Q: What is the target?

A: It is a putative amoebiasin-1 from Entamoeba invadens, or possibly one domain of it, and the binder is a nanobody. All structures and binding changes here come from computational predictions, and none is measured.

Q: Here are the starting sequences, each numbered sequentially along its chain.

Target: MSLTEKNNGQTIQMTFGQKQKITLNGNPTTGYSWMVIESTGVTADIDYVQDPCEPGMCGVPGTYTITLTATQRGEGQIVLAYKRAWETKAPASKFSLKLSIL

Nanobody: QVQLVESGGGLVQAGGSLRLSCAASGFGGSILLSHWYRQAPGKEREWVAAIQFASGKPHYADSVKGRFTISRDNAKNTVYLQMNSLKPEDTAVYYCNVLVWEEDGRLRMYWGQGTQVTVSS

This is the structural model for those sequences.
């Protein structure tokens, strides 16, 4: 079950060693990416794919997949920011979860 | 099968230099953008540098400006990181990341497995 932007700010339960997928839109050709700002109790693997588009469908965003792996029992969190790595201004978007890791 | 191979890491004295390479193979297409990241034990992965493959335009984290130089070779699908004036704080596993426009029209991100850099005082 993949979480999406609709789950932003929620608390979710994980078990130790569980993987949880998060699916967020983005376009890395302009240098923007989802980046980990904070992680506690989890590690995050970030991947991106945009499948080939049909004529008239080009321009829709592709998908970042962030896979969390629970590594410590207890209260955790993940905070992601959508930004260019080299810019210091406020990120274009944020996503966060609070985690209860059993 | 796409493969990213980082190399050039190792042990060096503070003030020394290393040159990292990241060679991409096993795809049909072109690299648009590449990054170097690093991660020390128990710390968050930190962005280090980026290069746009077409223009060669580089970007650097403040912590490495003036000491590190990113470059690329379009013909070899390889990105480099020249690291000079190394400090113990640069000790980390260094990961390369590439964004590839594949021949089938897919746009996809790939990560290397990392190369260890250790800077002794």
């Amino acid at each position: 079950m993949s979480l999406t932007e609709k789950n932003n700010g929620q608390t979710i339960q994980m078990t130790f060693g569980q993987k949880q997928k998060i699916t967020l839109n983005g376009n890395p050709t302009t240098g923007y990416s989802w980046m980990v700002i904070e992680s506690t109790g989890v590690t995050a693997d970030i991947d991106y794919v945009q499948d080939p588009c049909e004529p008239g469908m080009c321009g829709v965003p592709g998908t970042y997949t962030i896979t969390l792996t629970a590594t410590q029992r207890g209260e955790g969190q993940i905070v992601l920011a959508y930004k260019r790595a080299w810019e210091t201004k406020a990120p274009a978007s944020k996503f966060s979860l609070k985690l209860s890791i059993l | 099968q796409v493969q990213l191979v980082e190399s050039g890491g190792g042990l060096v004295q503070a003030g020394g230099s290393l040159r990292l390479s990241c060679a991409a193979s096993g795809f049909g297409g072109s690299i648009l953008l590449s990054h170097w990241y690093r991660q020390a034990p128990g710390k968050e992965r930190e962005w280090v540098a980026a290069i746009q493959f077409a223009s060669g335009k580089p970007h650097y984290a403040d912590s490495v400006k003036g000491r590190f130089t990113i470059s690329r070779d379009n013909a070899k699908n390889t990105v480099y990181l020249q690291m000079n004036s190394l400090k113990p704080e640069d000790t980390a596993v260094y990961y390369c990341n590439v964004l590839v426009w594949e021949e089938d029209g897919r746009l996809r991100m790939y990560w290397g497995q990392g190369t260890q850099v250790t800077v002794s005082s």

Where do they meet?

A: The site includes the target's strand from Ile46 to Gln50, the following loop with Asp51 and Pro52, a helical turn from Pro28 to Thr30, and a loop carrying Ala85 and Trp86. The nanobody's CDR3 lies along the strand, making backbone hydrogen bonds to Tyr48 and Gln50. Its CDR2 and framework Trp47 meet the target's Trp86. This design is the first incumbent, the best so far, against which a candidate is judged.

Q: What does the substitution L99I in CDR3 do?

A: It is predicted to be very harmful. The binder's Leu99 rests against the target's Pro28 and Thr29, and with isoleucine no reliable complex emerges. The two side chains are isomers, so branching next to the backbone may be what fits poorly.

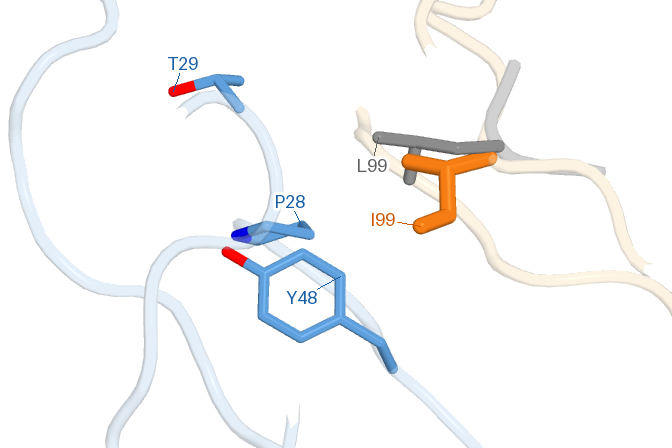
L99I near the target's Pro28, Thr29 and Tyr48, with the old side chain gray, the new one orange and target residues blue. Each close-up shows one of several predicted models, with close polar atoms joined by dashes; the text counts only contacts that most of the models share.

Q: What about H59Y in CDR2, with G105I and L107M in CDR3?

A: Together they are predicted to be neutral, so the incumbent stays. Tyrosine keeps the histidine's contact with the target's Trp86, and Ile105 adds a backbone hydrogen bond to the target's Cys53. Met107 retains the backbone bond to Gln50 and the contact with Thr29, but trades Pro28 and Tyr48 for packing against Gln50.

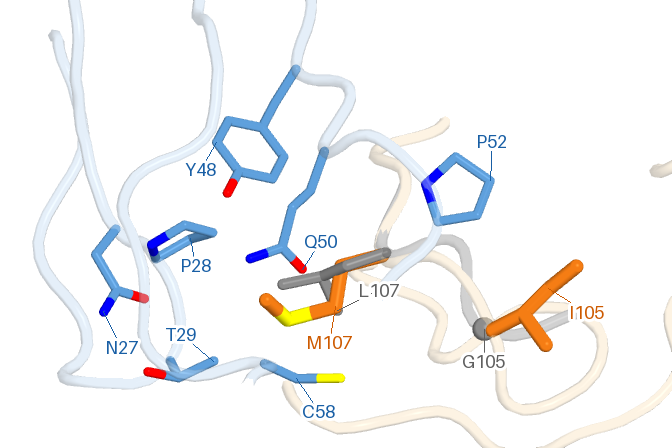
L107M and G105I near the target's Pro28, Thr29, Tyr48, Gln50 and Pro52.

Q: And L33I in CDR1, with L107Q and R108M?

A: That candidate scores far below the incumbent. The binder's Leu33 only grazes the target, while Leu107 covers Pro28, Thr29 and Tyr48, and Arg108 leans on Val49. The new complex is too uncertain to show which substitution is responsible.

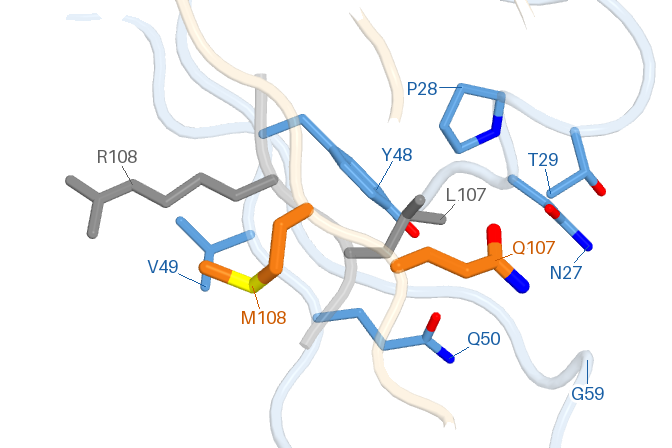
L107Q and R108M near the target's Pro28, Thr29, Tyr48, Val49 and Gln50.

Q: How does H59V fare?

A: It is predicted to be strongly deleterious. The binder's His59 lies against the target's Trp86, and with valine the nanobody has no dependable placement. A short, branched side chain probably cannot replace a flat ring against the indole.

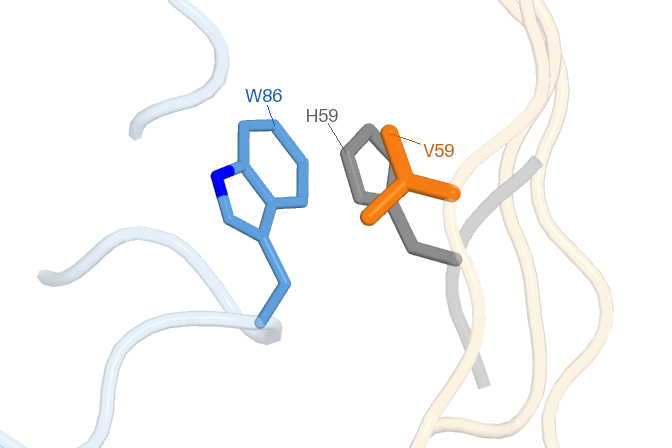
H59V beside the target's Trp86.

Q: What happens with G105D, L107V and R108L?

A: The set scores below the incumbent. It alters a glycine that skims the target's Pro52 and two residues lying along the target's strand. No trustworthy arrangement results, so the cause remains open.

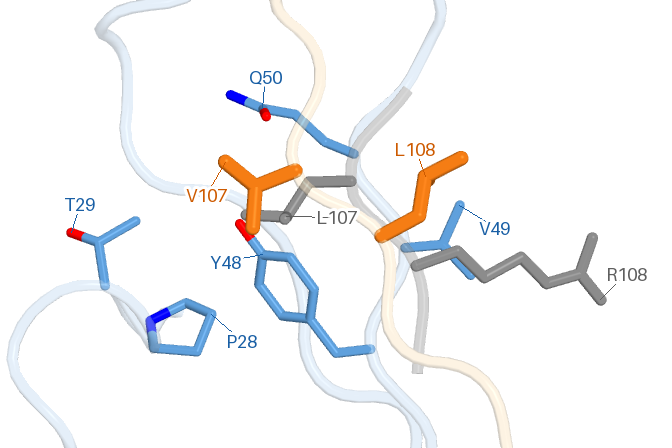
L107V and R108L near the target's Pro28, Thr29, Tyr48, Val49 and Gln50.

Q: What does R106Y do in CDR3?

A: It is predicted to be harmful. The binder's Arg106 touches the target's Val49 and forms a salt bridge with Asp51. Tyrosine lies against Val49, Asp51 and Pro52 but cannot pair charges, and framework Glu44 loses contact with the target's Glu38. In this setting, the ring's added packing apparently does not repay those losses.

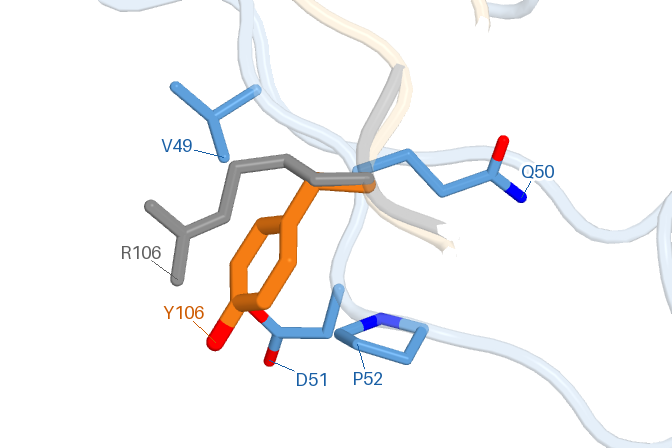
R106Y beside the target's Val49, Gln50, Asp51 and Pro52.

Q: And H59W, G105W and M109I?

A: This candidate falls far below the incumbent, with no credible binding geometry. The binder's His59 normally meets the target's Trp86, Gly105 brushes Pro52, and Met109 lies on Tyr48 and Tyr64. Either bulky tryptophan or the branched isoleucine could be at fault.

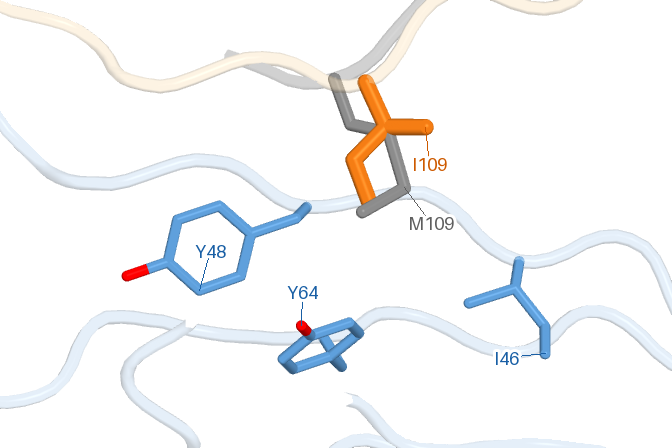
M109I near the target's Ile46, Tyr48 and Tyr64.

Q: What about D104R, R106K and R108M, all in CDR3?

A: The combination is predicted to be deleterious. Lys106 keeps the positive charge but not the salt bridge to the target's Asp51. Met108 still covers Val49, and Arg104 only brushes Cys53. Elsewhere, the target's Thr29 swaps the binder's Leu99 for Leu32, and the binder's Glu44 loses part of its hold on Glu38 and Ser39.

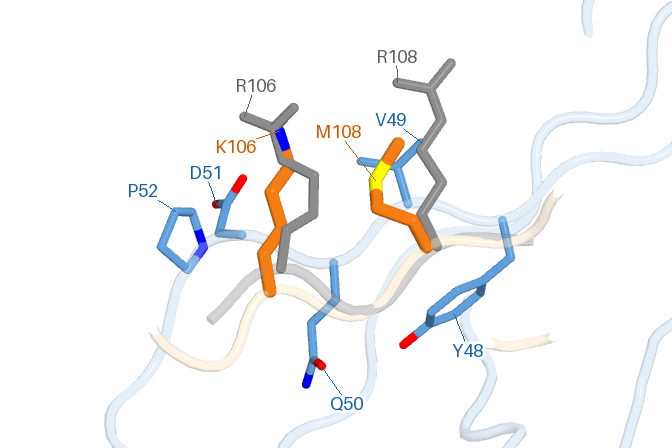
R106K and R108M along the target's Tyr48 to Pro52.

Q: How does L32T in CDR1 compare?

A: It scores above the incumbent and replaces it. The binder's Leu32 just grazes the target's Thr29, threonine makes no lasting contact, and the binder's Glu44 moves off Glu38. These contacts do not explain the gain.

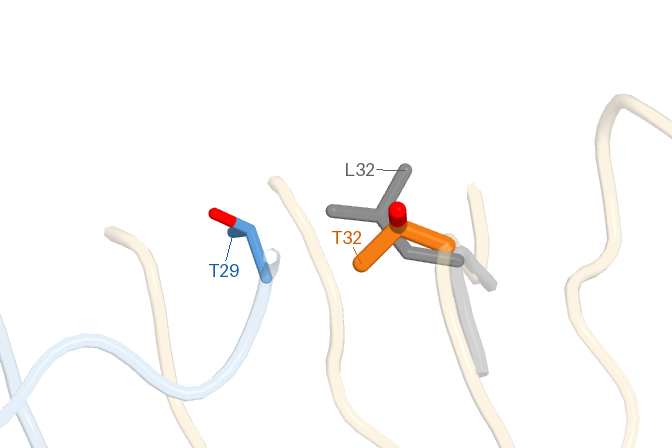
L32T near the target's Thr29.

Q: What do G28T, L33I and L107T do on that background?

A: They are predicted to be very harmful as a group. The binder's Thr28 stays clear of the target, and Ile33 reaches Trp86. Thr107 keeps Tyr48 and the backbone bond to Gln50 but lets go of Thr29. The binder's Leu99 also loses Thr29, and Arg106 loses Val49, so looser CDR3 packing may be the cost.

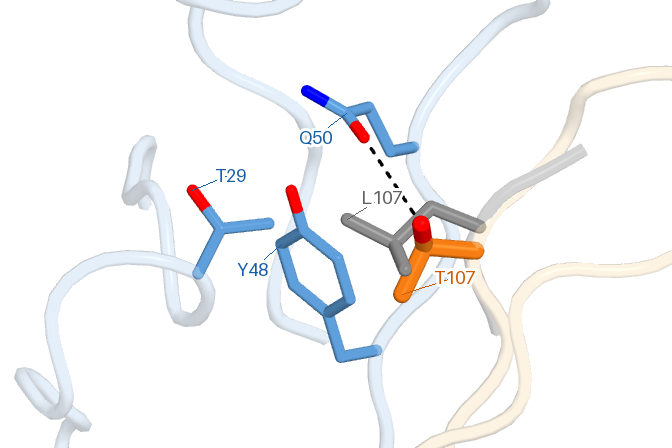
L107T near the target's Thr29, Tyr48 and Gln50.

Q: And Q52F in CDR2, with D104S and L107T?

A: This set is predicted to be beneficial, and all three substitutions carry forward. The binder's Gln52 has no steady partner, whereas phenylalanine settles against the target's Thr30 and Trp86. Ser104 skims Pro52 as the aspartate does, and Thr107 again gives up Thr29. The new aromatic packing is a plausible source of the gain, though it is not isolated.

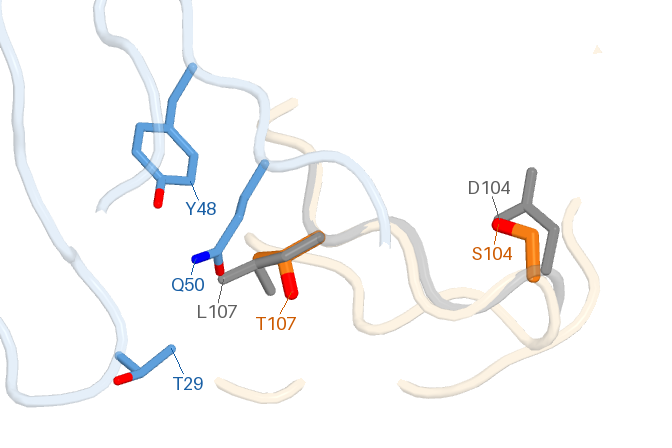
L107T and D104S, with the target's Thr29, Tyr48 and Gln50.

Q: What follows from F52N, H59Y and T107S?

A: The candidate scores far below the incumbent. Asn52 leaves the target's Thr30 and Trp86, while Tyr59 stays on Trp86. Ser107 keeps its backbone bond but loses Tyr48. Other CDR3 contacts shift, gaining Pro52 and Val49 and dropping Asp47. Since H59Y also appears in a neutral candidate, suspicion falls more on the nonpolar surface removed at 52 and 107.

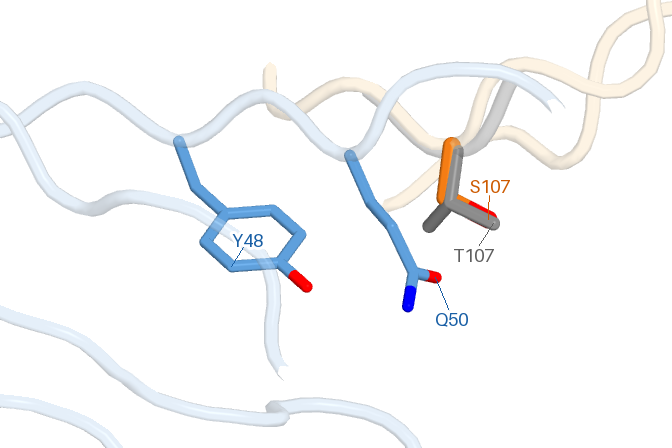
T107S beside the target's Tyr48 and Gln50.

Q: What about T32L, L33I and R106V?

A: Together they are predicted to be helpful, making this the new incumbent. The binder's restored Leu32 grazes the target's Thr29, and Ile33 adds a light touch on Trp86. Arg106, by now without its salt bridge, rests on Val49, while valine sits against Pro52 instead. Met109 loses the target's Asp47. A compact nonpolar side chain may suit the proline ring, but the credit belongs to the set.

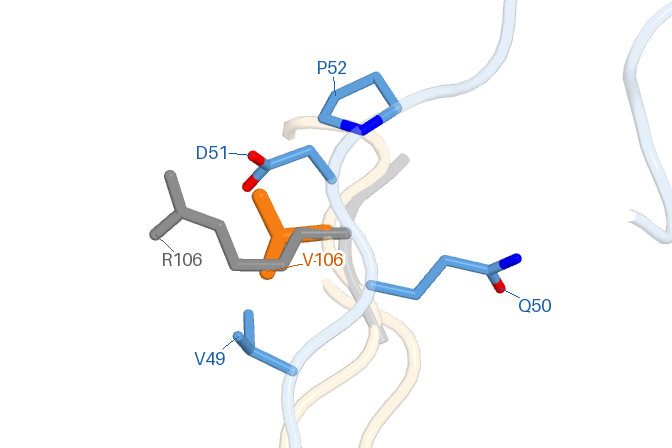
R106V beside the target's Val49, Gln50, Asp51 and Pro52.

Q: How do L99I, S104G and G105P fare?

A: They are predicted to be strongly deleterious. The binder's Leu99 now spans the target's Pro28, Thr29 and Tyr48, and isoleucine keeps only Pro28. Gly104 still skims Pro52, and Pro105 shifts toward Cys58. Added contacts from the binder's Thr107 and Met109 do not compensate. The result fits L99I on its own, though the loop substitutions may contribute.

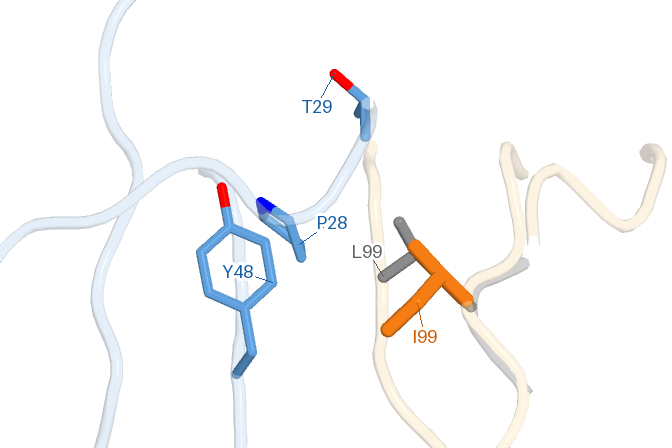
L99I near the target's Pro28, Thr29 and Tyr48.

Q: And H59M?

A: It scores far below the incumbent. Methionine touches the target's Trp86 just as histidine does, so the contacts alone give no reason. Taken with H59V, it suggests that this position prefers a ring to an aliphatic chain.

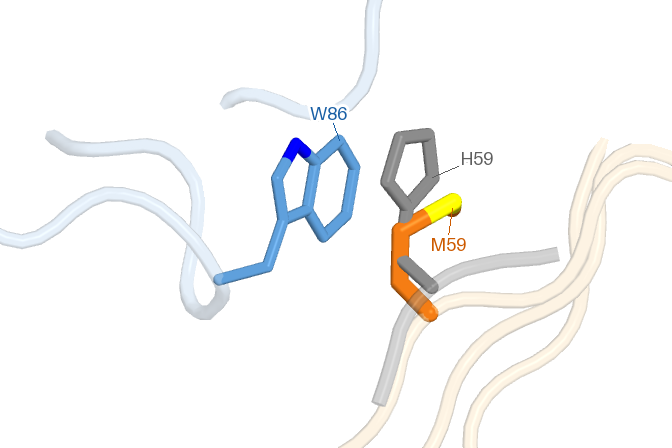
H59M beside the target's Trp86.

Q: What does V106I do?

A: It is predicted to be harmless but no improvement, and valine stays. Both side chains rest on the target's Pro52, and the extra carbon finds no new partner.

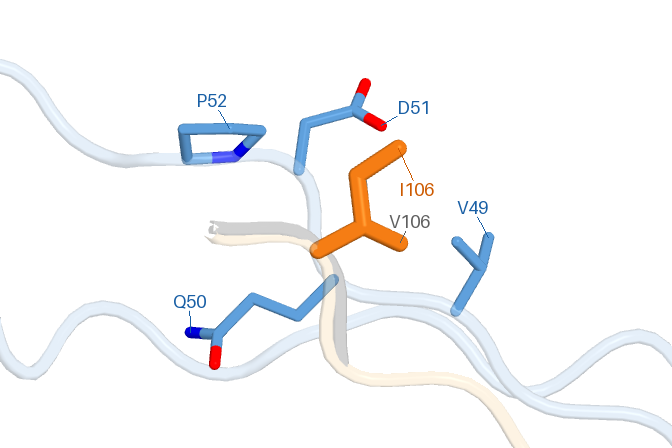
V106I beside the target's Val49, Gln50, Asp51 and Pro52.

Q: And T107I?

A: It scores about level with the incumbent, which keeps threonine. Both residues make the backbone hydrogen bond to the target's Gln50, so the threonine hydroxyl appears dispensable.

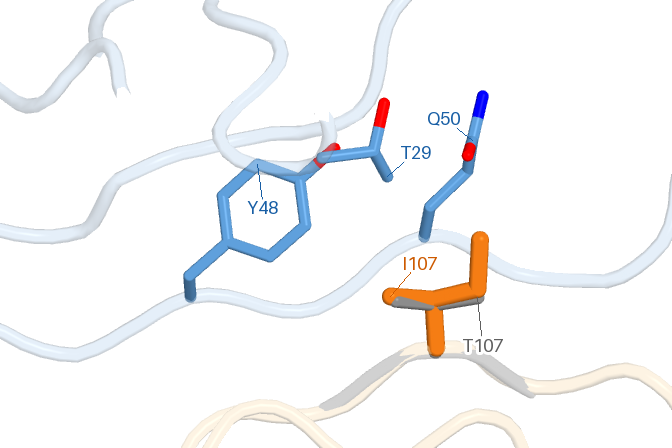
T107I near the target's Thr29, Tyr48 and Gln50.

Q: What about I33L and H35F in CDR1, with L99W?

A: A large drop puts this candidate below the incumbent, and no reliable complex forms. The binder's Ile33 and His35 touch the target only lightly, whereas Leu99 fits against Pro28, Thr29 and Tyr48. Tryptophan may crowd that spot, although the other two substitutions cannot be cleared.

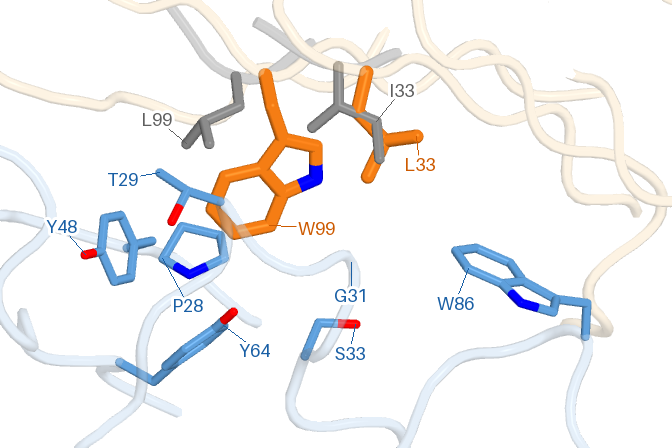
L99W and I33L near the target's Pro28, Thr29, Gly31, Tyr48 and Trp86.

Q: How does M109V compare?

A: It is predicted to be very harmful. Valine preserves the backbone hydrogen bond and packing with the target's Tyr48 but loses Tyr64. Methionine's long, unbranched side chain seems necessary to reach both rings.

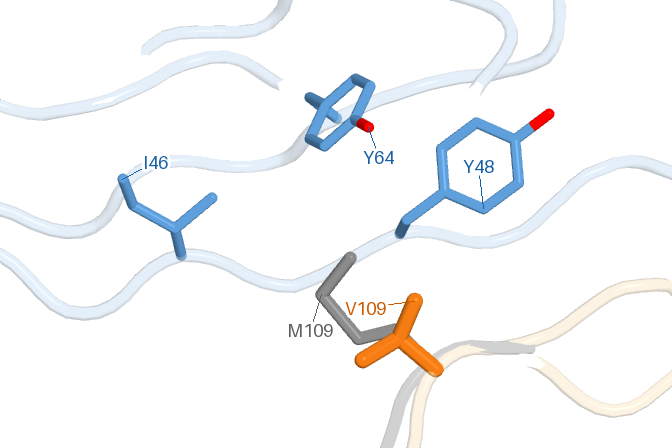
M109V near the target's Ile46, Tyr48 and Tyr64.

Q: Which design is best overall?

A: It is the one carrying L33I, Q52F, D104S, R106V and L107T, with position 32 back at leucine. It scores far above the start, and its predicted interface is confident.

Final nanobody: QVQLVESGGGLVQAGGSLRLSCAASGFGGSILISHWYRQAPGKEREWVAAIFFASGKPHYADSVKGRFTISRDNAKNTVYLQMNSLKPEDTAVYYCNVLVWEESGVTRMYWGQGTQVTVSS

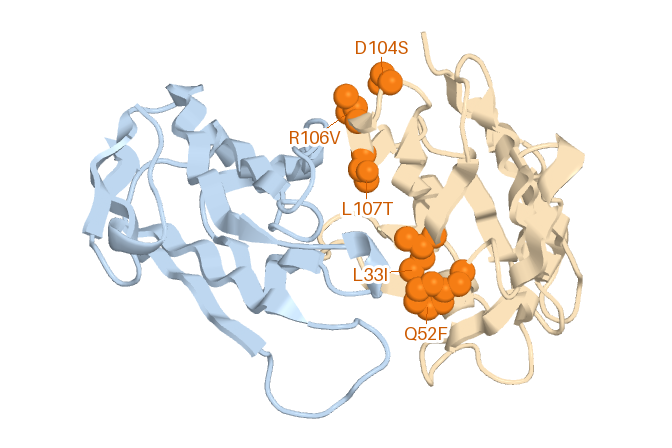
The whole final complex, with the target pale blue, the binder pale orange and side chains that differ from the start as orange spheres.

Q: What does this target want from a binder?

A: The predictions favor a binder that follows the target's strand, with backbone hydrogen bonds from positions 107 and 109 to Gln50 and Tyr48. The binder's Trp111 bonds to the backbone of Ile46, Arg108 covers Val49, and Glu44 bonds to Ser39.

They also favor closely fitted nonpolar side chains: leucine at 99 against the target's Pro28, Thr29 and Tyr48, and methionine at 109 across Tyr48 and Tyr64. Around the target's Trp86, the preferred binder has Trp47, Ala50, His59 and Phe52, which also reaches Thr30. There is more freedom at 106, where valine or isoleucine meets Pro52 without any salt bridge, and at 107, where threonine or isoleucine serves.

The clearest things to avoid, by these predictions, are branching next to the backbone at 99 or 109 and an aliphatic replacement for the ring at 59. With less certainty, they also argue against small polar residues at 52 and extra bulk at 99.